Target, a helix-turn-helix domain-containing protein from Bradyrhizobium (possibly a single domain of it): MDQQKLDRAIGRRLKTLRTQAGMTLNELAGRSGVSRAMIGRVERAQSSATAALLNKLCAALDVTLSDVVALAEKPPERLVRLGG

Starting binder, a nanobody (VHH): QVKLQESGGGLVQPGGSLRLSCASSVPITSFDSMGWYRQAPGKQRELVAGITSGYSTNYADSVKGRFTISRDDAKNTVFLQMNSLTTEDTAVYYCNAIRDTGDTSYRYWGQGTQVTVSS

The predicted pose of the binder on its target:
């Protein structure tokens, strides 16, 4: 999988996890310590997320890094159970 | 101006069911997500269920298996089907929507509808 395709899949997955949990960008920024602008850029695949950045976001969203990366590699129509 | 209007609340016996509706004054496809929150007296408002524009759903552990969120984009409406109700589900239920614009998120609330579970 090329880097741009991976960035888009991760960004979409992070946005889905954030919004289905009812968090605004500002709320995720406050909980994660990652700036609102950076979260937005990562969600839109305008920046690649580092492992350190993803760990902060995953902790704030109460999910694991492997959940984000593994789900980003799967077809979106597949129901996937996520940690609460 | 975005307006969210809840309906379907009321009084119900334990074990009963209710279906809440949230009608939006704008297409709900314009939101990144919608959801239901509830607030019992003396408690913080908590997320009950959320649904994204892509139909991904999330539920509070306390309602999994009993509540179902759904959306009808043609009717600009989000629903919460509540089954097997207990007295601990008594609360004001609020419809909520999130719309992202660039790096800014906007949050919209309905006025709330009371759900009372009492024998």
């Amino acid at each position: 999988m090329d880097q741009q395709k991976l960035d888009r899949a991760i960004g979409r997955r992070l946005k889905t996890l954030r919004t289905q949990a009812g968090m605004t960008l500002n709320e995720l920024a406050g909980r994660s310590g990652v700036s609102r602008a950076m979260i937005g850029r990562v969600e839109r695949a305008q920046s690649s997320a580092t492992a350190a950045l993803l760990n902060k976001l995953c902790a704030a969203l109460d999910v694991t890094l492997s959940d984000v990366v593994a789900l980003a590699e799967k077809p979106p129509e597949r129901l996937v159970r996520l940690g609460g | 101006q975005v307006k969210l209007q809840e309906s379907g609340g009321g009084l119900v016996q334990p074990g009963g069911s209710l279906r809440l509706s949230c009608a939006s004054s704008v297409p709900i496809t314009s939101f990144d997500s919608m959801g239901w929150y509830r607030q019992a007296p003396g408690k913080q408002r908590e997320l009950v269920a959320g649904i994204t524009s892509g139909y991904s759903t999330n539920y509070a552990d306390s309602v999994k298996g009993r509540f179902t969120i759904s959306r009808d984009d043609a009717k600009n409406t989000v629903f919460l089907q509540m089954n097997s109700l207990t007295t601990e589900d008594t609360a004001v239920y609020y419809c909520n929507a999130i719309r992202d614009t660039g790096d800014t998120s906007y949050r919209y609330w309905g006025q709330g509808t009371q759900v009372t579970v009492s024998s």

The site ran from a helical stretch of the target, Lys15 to Ala21, through the Gly22–Met23–Thr24 loop to Leu25, Asn26 and Glu27 in the next helix, with Arg36 nearby. The binder met it with CDR1, CDR2, CDR3 and the framework residues Tyr37 and Leu47, numbered sequentially rather than by an antibody scheme. All structures and binding outcomes here came from computation, not experiment. Each variant was compared with the reference, the best design up to that point.

For the T57P variant, the predicted binding affinity declined. Thr57 in CDR2 had only grazed the target's Gln20, whereas the proline made a backbone hydrogen bond to it. That gain did not explain the decline, though proline's rigid ring may have strained the neighbouring backbone. The starting design remained the reference.

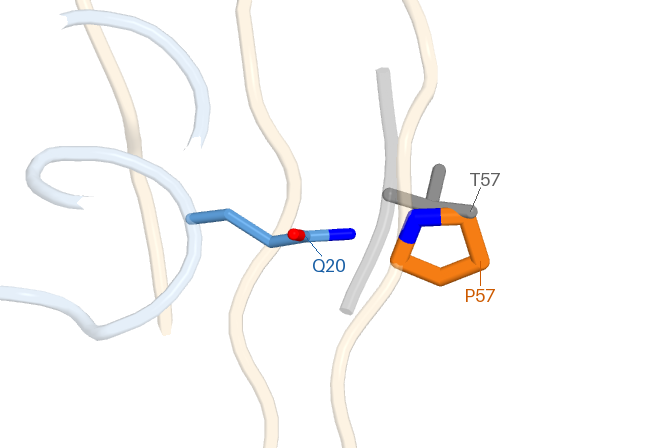
T57P beside the target's Gln20, with the old side chain gray, the new one orange and target residues blue. In every panel, a dashed line is a polar contact in that particular model; the text counts only contacts that most of the models share.

With G50F, the binder was predicted to grip the target better. Gly50 in CDR2, lacking a side chain, had scarcely reached the target's Gln20. Phenylalanine lay against both Gln20 and Gly22, its ring probably filling empty space where the target's helix turned into the loop. This variant became the reference.

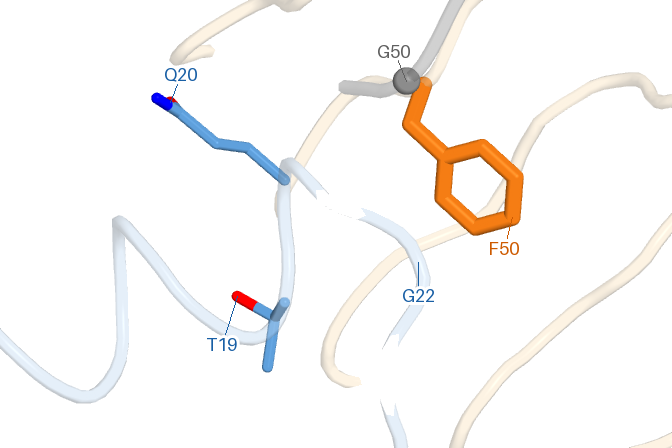
G50F with the target's Thr19, Gln20 and Gly22.

For the T104P variant, the modelled interface bound far worse. Thr104 in CDR3 had brushed the target's Leu25 and Arg36, while proline made no lasting contact and the binder shifted. Its Ile98 gained packing on Thr24 and its Asp100 on Leu25, but Asp100 lost a salt bridge to Lys15, and the backbone hydrogen bonds from Gly102 to the target's Arg44 and from Asp103 to Arg36 disappeared. Proline, which restricts the backbone and lacks an amide hydrogen, probably distorted the loop. The change was dropped.

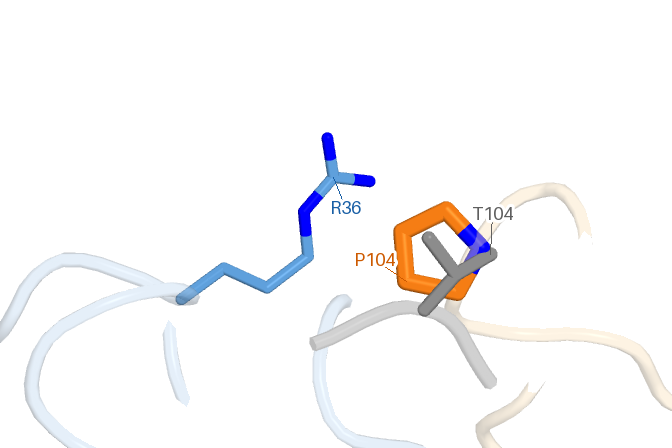
T104P near the target's Arg36.

For the R107H variant, the predicted affinity fell steeply, and no reliable binding pose emerged. Arg107 in CDR3 had hydrogen-bonded to the backbone of the target's Gly22, rested on Thr24 and formed a salt bridge with Glu27. Histidine, shorter and mostly uncharged at neutral pH, presumably could not do the same. Arginine was kept.

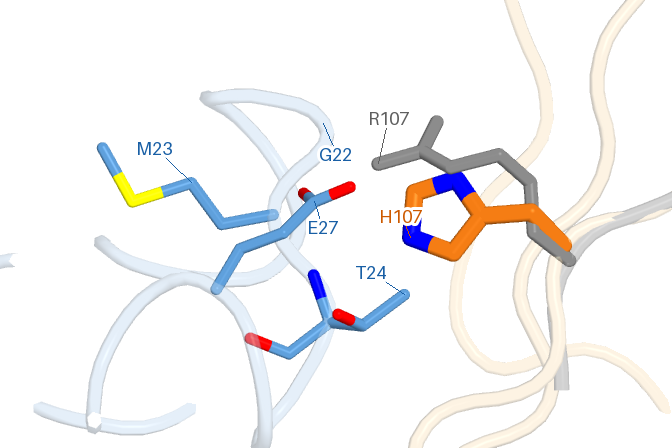
R107H laid onto the reference pose, with the target's Gly22, Met23, Thr24 and Glu27.

With G102E, the binder's predicted grip improved. Gly102 in CDR3 had made a backbone hydrogen bond to the target's Arg44, whereas glutamate only skimmed Arg36. The binder settled differently, its Asp32 gaining packing on Thr19 and its Ile98 on Thr19 and Thr24. In exchange, Asp32 lost packing on the target's Lys15, Asp100 its salt bridge to Lys15, and Tyr37 its hydrogen bond to Gly22. An acid may have suited this arginine-rich surface, but it formed no salt bridge, so the benefit probably came from the new seating. The variant, carrying G50F and G102E, became the reference.

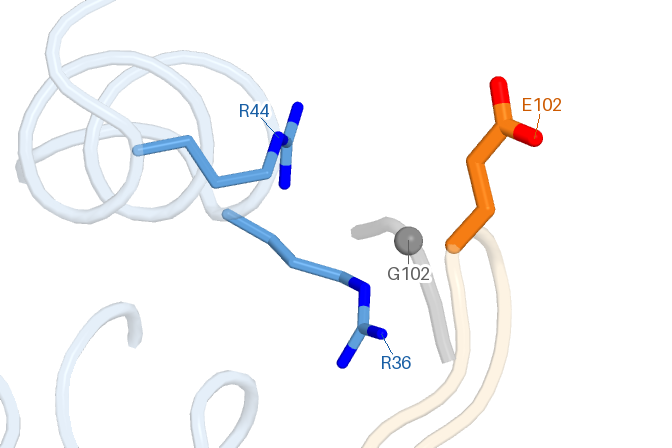
G102E with the target's Arg36 and Arg44.

For the D100L variant, the interface was predicted to bind much worse, and the binder could not be placed with confidence. In the reference, Asp100 of CDR3 formed salt bridges with the target's Arg18 and Arg36, lay against Thr24 and Leu25, and hydrogen-bonded to the Leu25 backbone. Leucine is similar in shape but has no charge or side-chain hydrogen bonding, which suggested that packing alone was insufficient. Aspartate stayed.

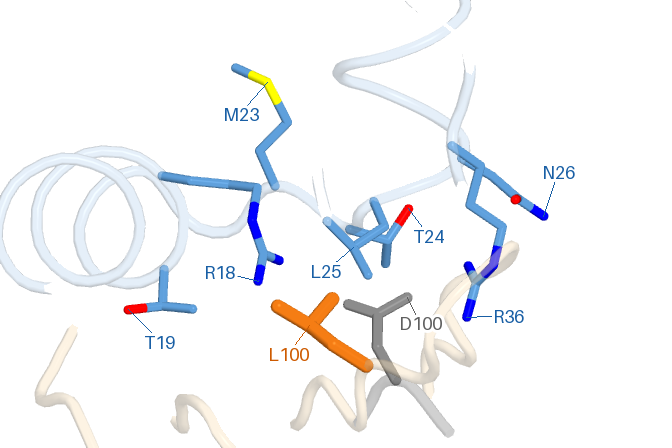
D100L laid onto the reference pose, with target residues including Arg18, Thr24, Leu25 and Arg36.

For the Y106F variant, the computed affinity held steady. Tyrosine and phenylalanine at this CDR3 position both made only glancing contact with the target's Thr24, so the hydroxyl appeared dispensable. The reference was unchanged.

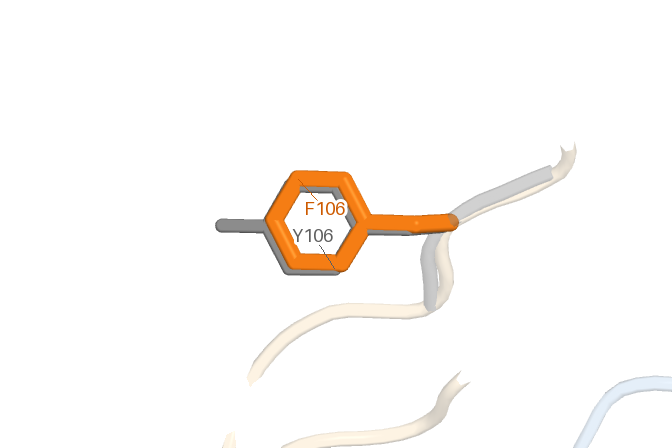
Y106F, with no target residue close enough to be drawn.

With S33R, the predicted grip was far weaker, and modelling gave no dependable pose. Ser33 in CDR1 had sat against the target's Thr19 and hydrogen-bonded to its backbone. Arginine was probably too long for so close an approach, and its charge may have been unwelcome near the target's Lys15 and Arg18. Serine was retained.

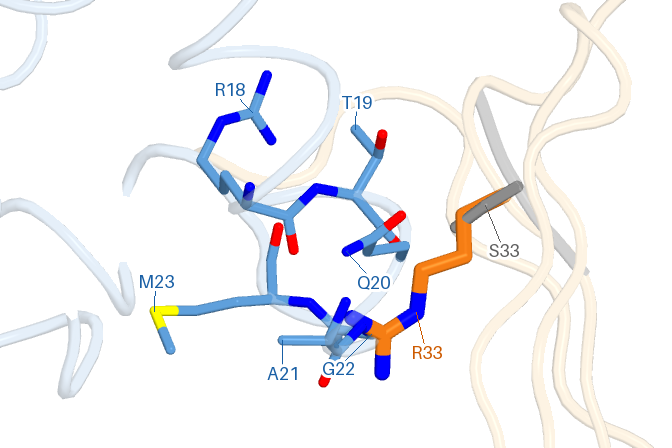
S33R laid onto the reference pose, with the target's Arg18 through Met23.

For the D103Y variant, the modelled interface bound about as well as before. Asp103 in CDR3 had bridged to the target's Arg44 in the starting design, but by now only brushed Arg36, as did tyrosine. The binder's Glu102 gained a backbone hydrogen bond to Arg36 without evident benefit. Unlike the acid at 100, this one seemed replaceable, although the change was not adopted.

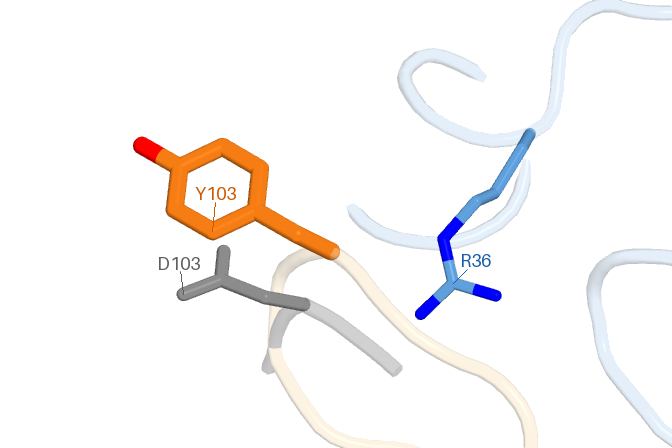
D103Y near the target's Arg36.

For the T57H variant, the predicted affinity stayed about level. Histidine, like threonine, hardly reached the target's Gln20. The backbone hydrogen bond from the binder's Glu102 to Arg36 appeared here too, again to no clear advantage, and the reference stood.

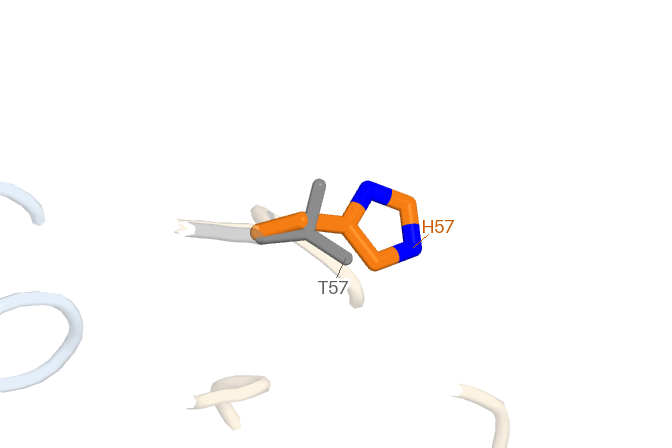
T57H, with no target residue near enough to be shown.

With R107K, the binder was predicted to grip far worse. Lysine kept arginine's hydrogen bond to the target's Gly22 and salt bridge to Glu27, and added packing on Thr24, so local contacts did not explain the loss. Elsewhere, the packing gained with G102E vanished, that of the binder's Asp32 on Thr19 and of Ile98 on Thr19 and Thr24. Its Tyr37 again bonded to Gly22, and Asp100 returned to the target's Lys15, close to the like charge of Glu43. Positive charge alone seemed inadequate, perhaps because arginine's broad guanidinium group helped hold the pose. The change was discarded.

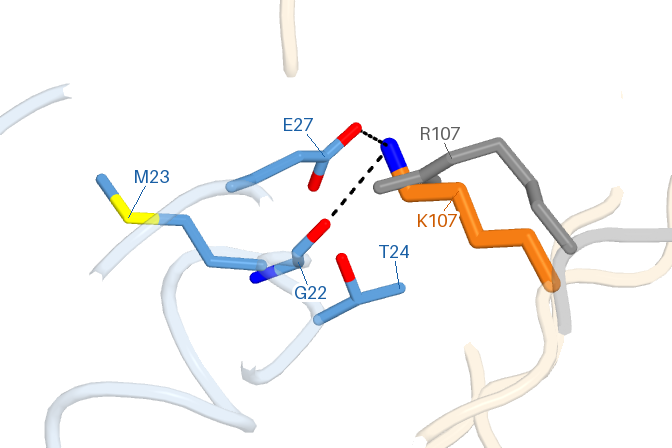
R107K with the target's Gly22, Met23, Thr24 and Glu27.

For the S53N variant, the computed interface bound much as before. Neither serine nor asparagine at this CDR2 position made a persistent target contact. The binder's Asp32 lost its salt bridge to the target's Lys15, which suggested that this pair contributed little. The reference kept its serine.

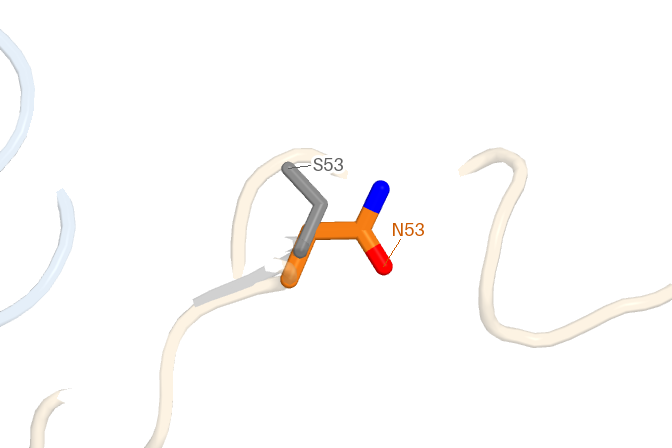
S53N, with no target residue close enough to appear.

For the T57Y variant, the predicted affinity was essentially unchanged. Even the large tyrosine only grazed the target's Gln20, as threonine had. Position 57 thus seemed to have room to spare, making the earlier decline more likely a matter of proline's backbone. Threonine stayed.

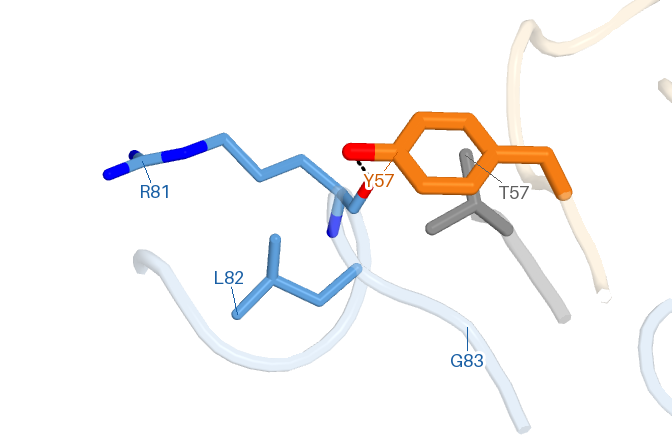
T57Y with the target's Arg81, Leu82 and Gly83.

With S53G, the modelled grip was about the same. Glycine, like serine, had no regular contact with the target, consistent with a position outside the interface. The change was not carried forward.

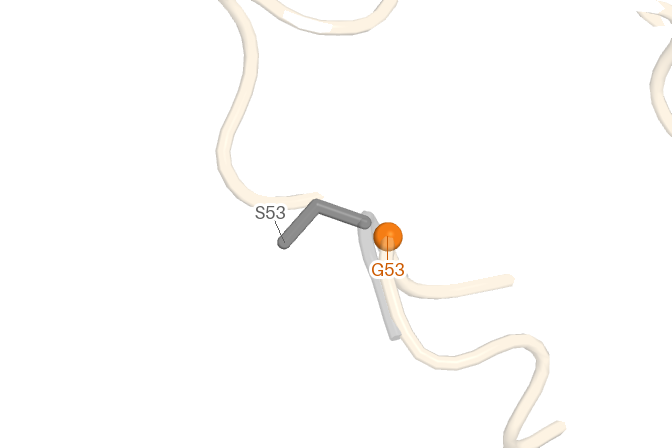
S53G, with no target residue within drawing range.

For the N58S variant, the interface was predicted to bind no differently. Asn58 in CDR2 had rested on the target's Gln20 and hydrogen-bonded to its backbone, and serine did both. Either small polar side chain apparently served, and the reference remained.

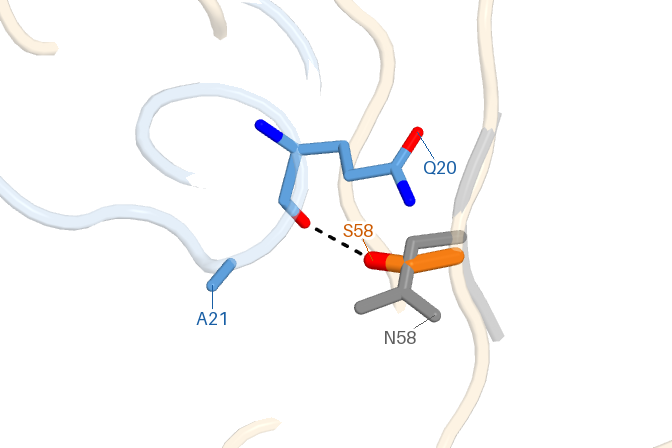
N58S with the target's Gln20 and Ala21.

For the T104S variant, the computed affinity held steady. In the reference, Thr104 hydrogen-bonded to the target's Arg36 through its own backbone, and serine preserved that bond. Together with the proline result, this implied that backbone geometry mattered more here than threonine's methyl group. The change was not retained.

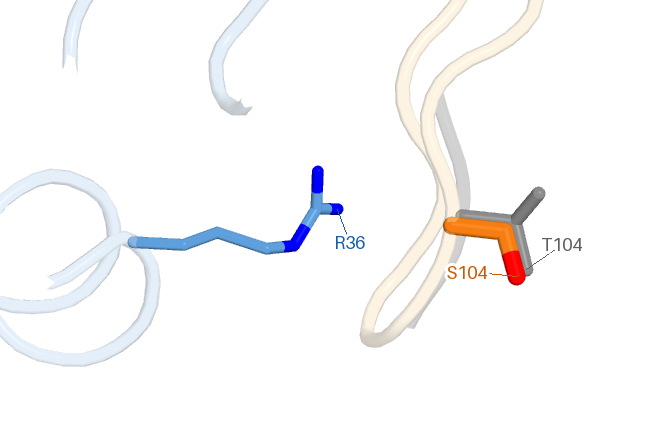
T104S beside the target's Arg36.

The best design overall carried G50F and G102E. It was predicted to bind better than the starting nanobody, with a confidently modelled interface.

Final sequence: QVKLQESGGGLVQPGGSLRLSCASSVPITSFDSMGWYRQAPGKQRELVAFITSGYSTNYADSVKGRFTISRDDAKNTVFLQMNSLTTEDTAVYYCNAIRDTEDTSYRYWGQGTQVTVSS

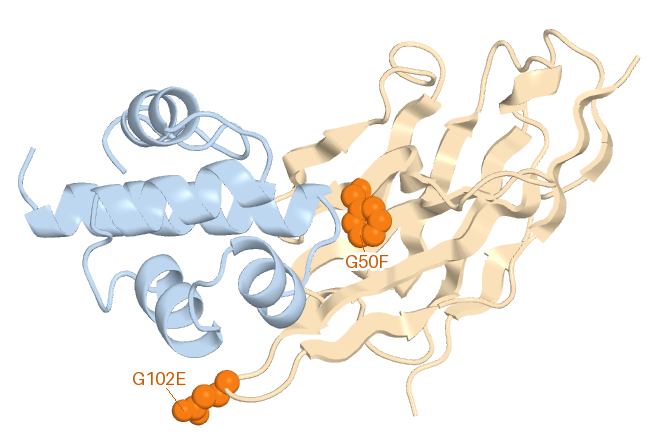
The final complex, with the target pale blue, the binder pale orange and the changed side chains, Phe50 and Glu102, as orange spheres.

The predictions favored a binder that fitted closely around the target's helix end and loop while pairing with the charges on either side. Three binder positions appeared to anchor it: a small hydrogen-bonding serine at 33 against Thr19, an aspartate at 100 between Arg18 and Arg36, and an arginine at 107 reaching Gly22 and Glu27. An aromatic ring at 50 helped, as did glutamate at 102, probably indirectly, and a small polar residue sufficed at 58. The binder's Leu47, Thr52 and Ile98 supplied further packing, and Ser105 hydrogen-bonded to the target's Asn26 and Arg36, though none of these was varied. Binder positions 53, 103 and 106 tolerated the changes tried without gaining from them. The predictions argued against proline at 57 or 104, a bulky cation at 33, a hydrophobic replacement for the acid at 100, and histidine or even lysine at 107.